# Substitutions in a minibinder against a TetR/AcrR family regulator

The target is a TetR/AcrR family transcriptional regulator C-terminal domain-containing protein from an unclassified Nonomuraea.

Target sequence: METDLLPTAARLPAWWPPRTTPPRRPPITLEGVLAGVRVPDADPRRWREQLEEATAGLREALLVDPGVARAALESPVCPQGVRVREGMLAIMRVAGLPEATRAAALTRLLLYAIADAAYQHAPDGRHPSLAACRHAPEGRHSRRASAPDAPCGECFRFGLKLLLDGLAAALPDRAG

Starting minibinder: MTKKEALKELKKDLKEAFKIMFEKAEKKAEKSKDSKKIKKKVEKFREYMYHLLEVFDDIIEELED

All structures here, and the effect of every sequence change, come from computational prediction rather than measurement.

## Trial 1: A6R and E47H

Neither Ala6, on the binder's first helix, nor Glu47, on its second, keeps any contact with the target. The predicted consequence of A6R with E47H is stronger binding, and this variant becomes the parent sequence on which further substitutions are made.

Arg6 hydrogen-bonds to the backbone of target Leu73 and lies against target Pro76, while His47 finds no lasting partner. Arginine's reach is a plausible explanation, although the two substitutions are not tested apart.

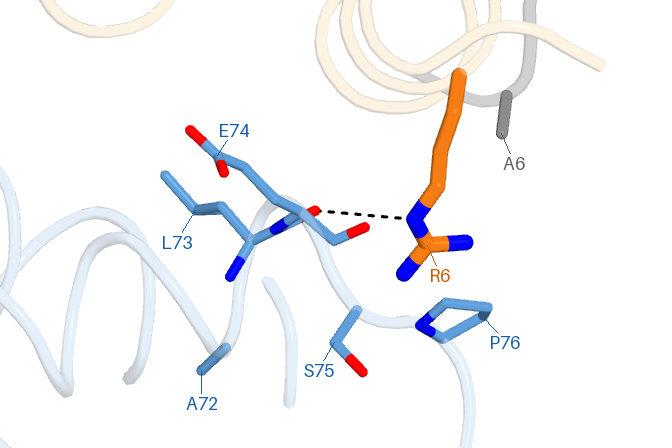
A6R, with the old side chain in gray, the new one in orange and target residues Ala72 to Pro76 in blue. Only one of the repeated predictions is pictured each time, with dashes for its possible hydrogen bonds; the description keeps to bonds found in a majority of the models.

## Trial 2: L7Q and F18W

On the first helix, Leu7 rests against target Leu73 and Phe18 against target Tyr112. Together, L7Q and F18W probably impair binding severely, according to the prediction, so the parent sequence stays.

Gln7 hydrogen-bonds to the backbone of target Leu73, and Trp18 still meets Tyr112. Binder Ile59 also moves from target Arg70 to Leu73. These modest rearrangements do not explain so large a loss.

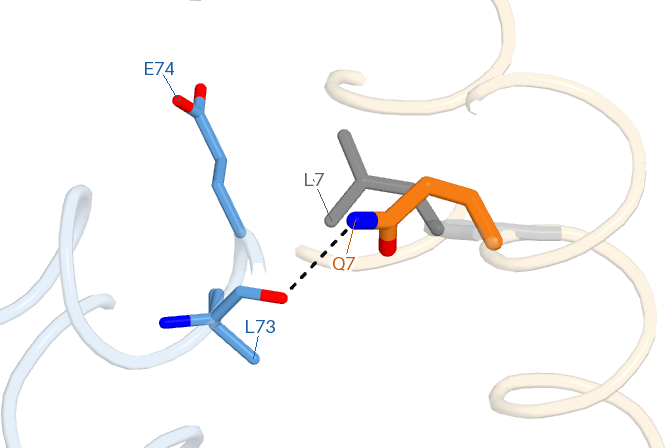
L7Q beside target Leu73 and Glu74.

## Trial 3: R6F, K44R and Y48S

Binder Arg6 contacts target Leu73 and Pro76. On the second helix, Lys44 touches target Cys155, while Tyr48 sits among target Tyr112, Tyr119, Cys155 and Phe156 and hydrogen-bonds to Asp116. Relative to the parent sequence, this variant is predicted to bind far worse, and it is dropped.

The binder cannot be placed reliably, so there are no new contacts to inspect. I suspect Y48S, since serine is too short to replace the ring or put a hydroxyl in the same spot, but the other substitutions may contribute.

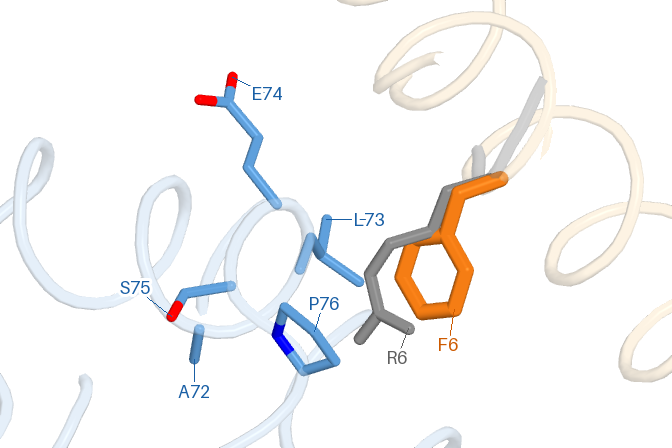
R6F near target Leu73, Glu74 and Pro76, with the variant laid onto the parent's pose.

## Trial 4: M21F and A25E

Along the first helix, Met21 fits against target Gly159, Leu162 and Leu163, and Ala25 also touches Leu162. What is modeled here is M21F with A25E, and the pair appears to impair binding greatly. Neither is kept.

The binder shifts: Phe21 lies on target Phe158 and Leu162, Glu25 holds no contact, and binder Leu14 picks up target Tyr112 and Leu163. A rigid ring may fit less readily than flexible methionine, and a carboxylate probably suits this hydrophobic patch poorly.

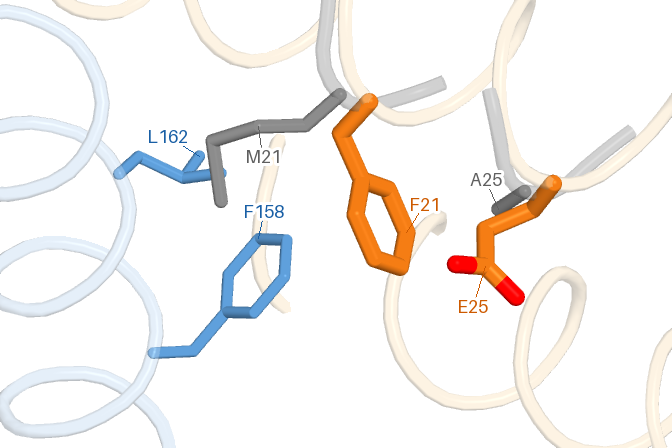
M21F and A25E with target Phe158 and Leu162, the old binder laid onto the new pose.

## Trial 5: R6L, D13N and F45Y

Binder Arg6 reaches target Leu73 and Pro76, and Asp13 grazes target Thr107, Arg108 and Leu111. Phe45, on the second helix, covers target Phe158, Gly159 and Leu162. The computed consequence of the three substitutions is much weaker binding, and the parent sequence stands.

Leu6 loses touch with the target, and Asn13 only brushes Arg108. In a shifted pose, Tyr45 hydrogen-bonds to target Glu154 and lies against Cys155 and Phe158. The added hydroxyl may draw the ring from its nonpolar seat toward a polar partner, though its effect is not isolated.

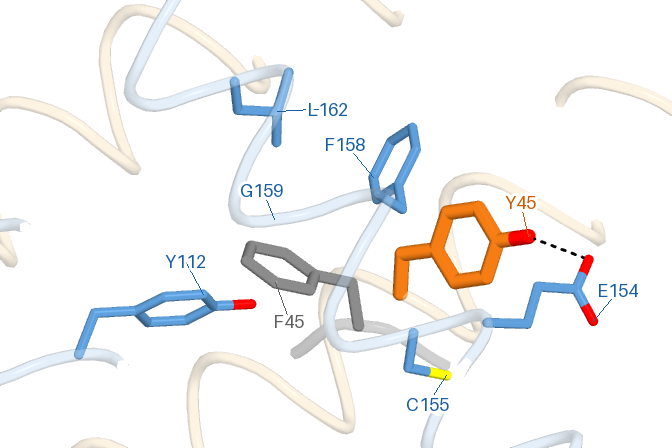
F45Y among target Glu154, Cys155, Phe158, Gly159 and Leu162.

## Trial 6: V42S and Y48H

On the second helix, Val42 just reaches target Phe158, and Tyr48 combines extensive aromatic packing with its hydrogen bond to target Asp116. V42S with Y48H is expected to impair binding sharply and is set aside.

Ser42 remains at the edge of Phe158. His48 keeps the Asp116 bond and still touches target Tyr119 and Cys155, but gives up Tyr112 and Phe156. This suggests that the hydrogen bond is insufficient without the larger ring, although serine could also weaken the helix.

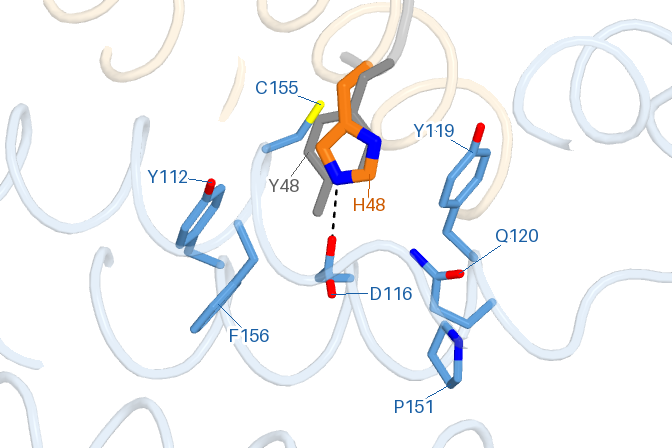
Y48H with target Tyr112, Asp116, Tyr119, Cys155 and Phe156.

## Trial 7: L14Y and K37R

Leu14, midway along the first helix, leans on target Leu111, whereas Lys37 on the second has no regular partner. Relative to the parent sequence, the double variant is predicted to bind much worse and is discarded.

No dependable arrangement of the complex emerges. K37R is conservative and makes the less likely culprit; my guess is that tyrosine is too bulky for the space leucine fills.

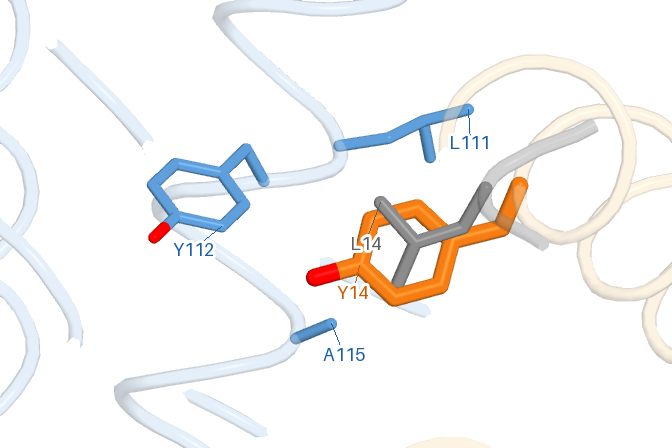
L14Y beside target Leu111, Tyr112 and Ala115.

## Trial 8: K44R and L52I

On the second helix, Lys44 touches target Cys155, and Leu52 sits against target Tyr112, Ala115, Asp116 and Tyr119. Modeled together, K44R and L52I appear to enhance binding, and both enter the parent sequence.

Arg44 keeps Cys155 and adds target Pro137. Ile52 retains only Ala115 and Tyr119, but target Tyr112 now meets binder Met21 and hydrogen-bonds to binder Tyr48. Isoleucine's different branching may let its neighbors settle around Tyr112, or arginine's added contact may be what counts.

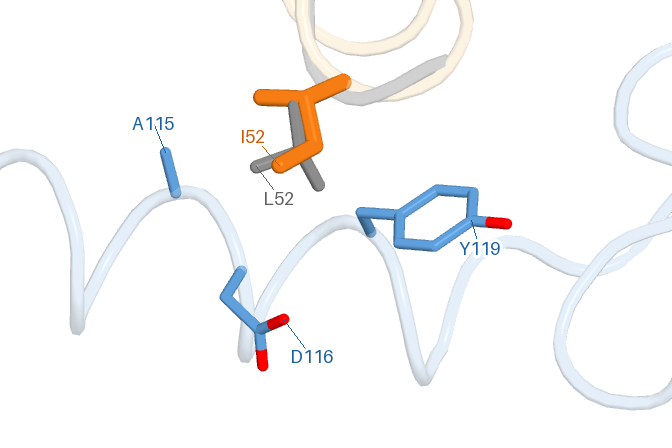
L52I with target Ala115, Asp116 and Tyr119, the old binder laid onto the new pose.

## Trial 9: R6E and A17G

In this parent, Arg6 only skims target Leu73, Glu74 and Ser75, while Ala17 on the same helix touches target Arg108. The predicted consequence of R6E with A17G is greatly weakened binding, so neither is retained.

Glu6 has no steady partner, and Gly17 scarcely reaches Arg108. Binder Met21 also loses target Tyr112, and binder Phe56 loses target Ala115. Glutamate may be repelled by Glu74, while glycine removes a packing group and tends to loosen helices.

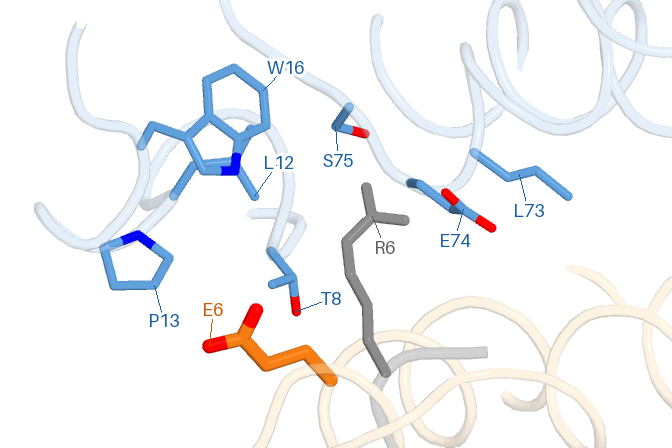
R6E near target Leu73, Glu74 and Ser75.

## Trial 10: A17L, K24A and K41E

Binder Ala17 rests on target Arg108. Both lysines are peripheral: Lys24 on the first helix brushes target Leu162 and Gly166, and Lys41 on the second brushes target Glu154 and Phe158. The three substitutions are predicted to improve binding and are carried into the parent sequence.

Leu17 stays on Arg108, Ala24 grazes Leu162, and Glu41 settles against Phe158. Binder Leu14 and Val55 gain target Ala115 and Ala122, respectively, although some contacts lapse, including a salt bridge from binder Lys28 to target Asp165. Leucine may cover the aliphatic stem of Arg108 better, but no single substitution can take the credit.

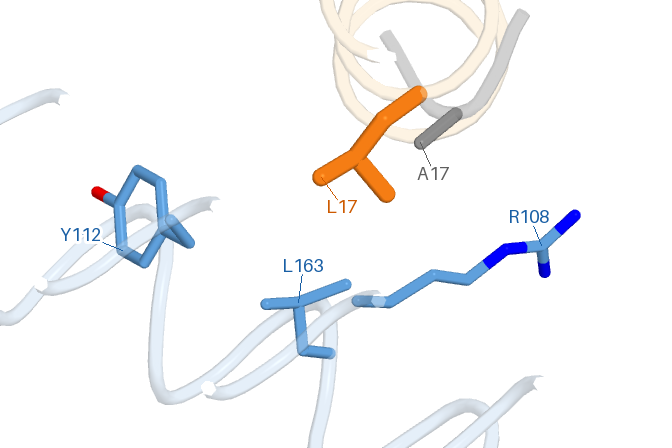
A17L with target Arg108, Tyr112 and Leu163.

## Trial 11: L7H, Y48F and H51Q

Binder Leu7 now lightly touches target Leu73 and Glu74. Tyr48 still hydrogen-bonds to target Asp116, and His51, a turn further on, lies against target Tyr119 and Leu130. Relative to the parent sequence, this combination is computed to bind far worse and is rejected.

His7 meets Glu74, and Gln51 trades its packing for a hydrogen bond to the backbone of target Ser129. Phe48 sits against target Cys133, Cys155 and Phe156, with no hydroxyl to offer Asp116. Losing that bond and the packing of both residues on Tyr119 could account for the drop.

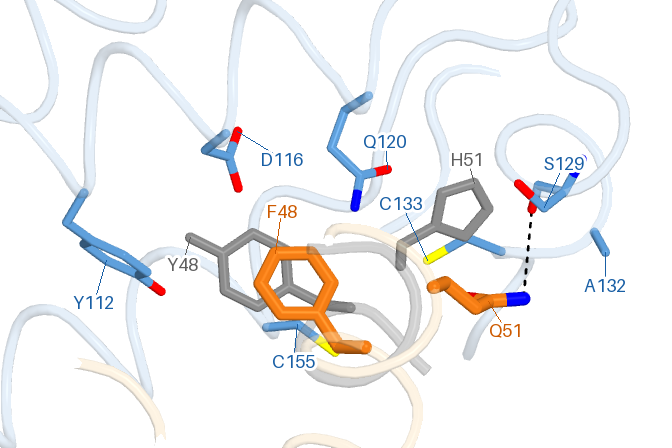
Y48F and H51Q with target Tyr112, Asp116, Ser129, Cys133 and Cys155.

## Trial 12: L7W and E41V

Binder Leu7 sits at the fringe of target Leu73 and Glu74, and binder Glu41 lies on target Phe158. Here the modeled change is L7W with E41V, and it appears to leave binding about the same. The parent sequence is kept.

Trp7 spreads over target Arg70, Leu73 and Glu74 and hydrogen-bonds to the glutamate, while Val41 keeps Phe158. Binder Ile59 loses Arg70, which may offset the gain. A larger footprint need not mean tighter predicted binding.

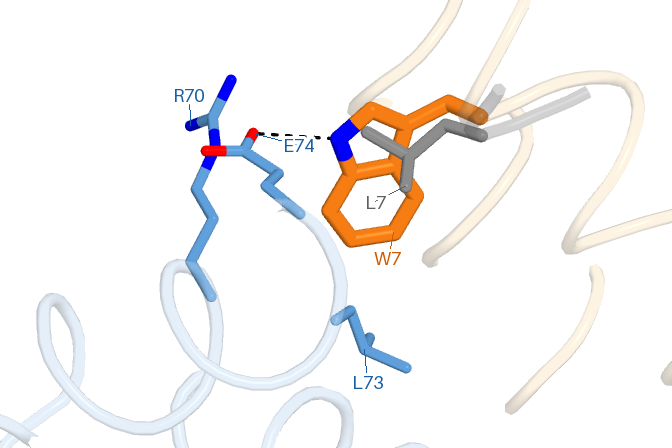
L7W beside target Arg70, Leu73 and Glu74.

## Trial 13: R6T, E41K and I59Y

Binder Arg6 touches target Glu74, Glu41 touches target Phe158, and Ile59, late in the second helix, touches target Arg70. The predicted consequence of these substitutions is roughly preserved binding, and the parent sequence does not change.

Thr6 only grazes target Leu73, Lys41 lies on Phe158, and Tyr59 spans Arg70 and Leu73. Since glutamate, valine and lysine all meet Phe158, charge at position 41 seems to matter little. Arg6 also looks replaceable, unless Tyr59 is compensating.

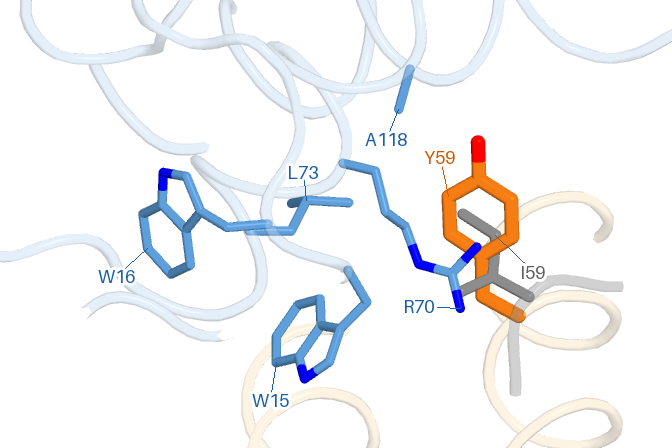
I59Y with target Arg70, Leu73 and Ala118.

## Trial 14: H47P and I52K

On the second helix, His47 skirts target Ala131 and Ala132, and Ile52 fits against target Ala115 and Tyr119. H47P with I52K is predicted to impair binding severely and goes no further.

Pro47 brushes target Leu130. Lys52 forms a salt bridge with target Asp116 and keeps Tyr119 but loses Ala115, while binder Phe45 comes off target Gly159 and Leu162. Proline probably distorts the helix, and the salt bridge may not repay the cost of burying a charge.

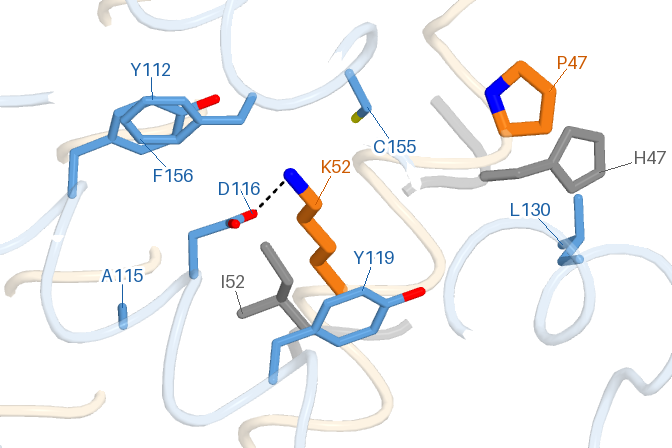
I52K and H47P with target Ala115, Asp116, Tyr119 and Leu130.

## Trial 15: L14P, Y48F and E54S

Binder Leu14 contacts target Leu111 and Ala115. On the second helix, Tyr48 bonds to target Asp116, and Glu54 forms a salt bridge with target Arg126. Relative to the parent sequence, the variant is expected to bind far worse and is not adopted.

Its position on the target is too uncertain to read contacts from. Each substitution has a plausible cost: proline interrupts a helix, phenylalanine lacks the hydroxyl, and serine lacks the charge.

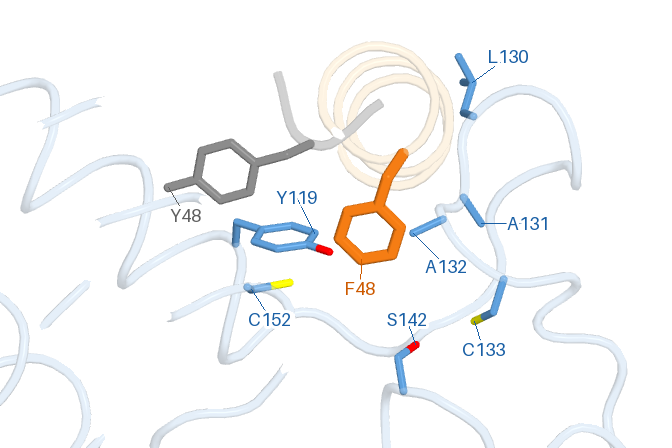
Y48F near target Tyr119, Leu130 and Cys133, with the variant laid onto the parent's pose.

## The resulting design

The best design comes from trial 10 and carries A6R, A17L, K24A, K41E, K44R, E47H and L52I. It is predicted to bind far better than the starting minibinder, with a confidently modeled interface.

Final sequence: MTKKERLKELKKDLKELFKIMFEAAEKKAEKSKDSKKIKKEVERFRHYMYHILEVFDDIIEELED

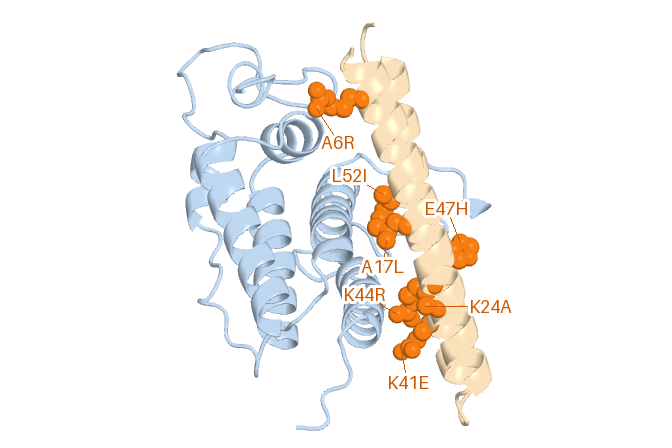
The whole final complex, with the target in pale blue, the binder in pale orange and side chains that differ from the start as orange spheres.

## What this target wants from a binder

The predictions favor two intact helices presenting a mostly hydrophobic face, although substitutions always come in groups, so individual preferences remain inferences. The clearest is for tyrosine at binder position 48, with its ring against target Tyr112, Tyr119 and Cys155 and its hydroxyl on Asp116. Every variant replacing it is predicted to bind far worse.

Around it, aliphatic side chains are favored at binder positions 14, 17 and 52, facing target Arg108, Leu111, Ala115 and Tyr119. Flexible Met21, small Ala25 and nonpolar Phe45 cover the target patch from Phe158 to Leu163. Binder Phe18, His51, Val55, Phe56 and Ile59 extend the packing.

At the rim, the favored design pairs opposite charges: binder Lys3 with target Glu74, Arg44 with target Glu154, and Glu54 and Asp58 with target Arg126. Binder position 41 seems permissive, and tryptophan at 7 and tyrosine at 59 appear tolerated.

The predictions argue against proline or glycine within the helices, charge at positions 25 or 52, aromatic rings at 14 or 21, a hydroxyl on the ring at 45, and an acid near target Glu74. They give little reason to trade established packing for a new hydrogen bond or salt bridge.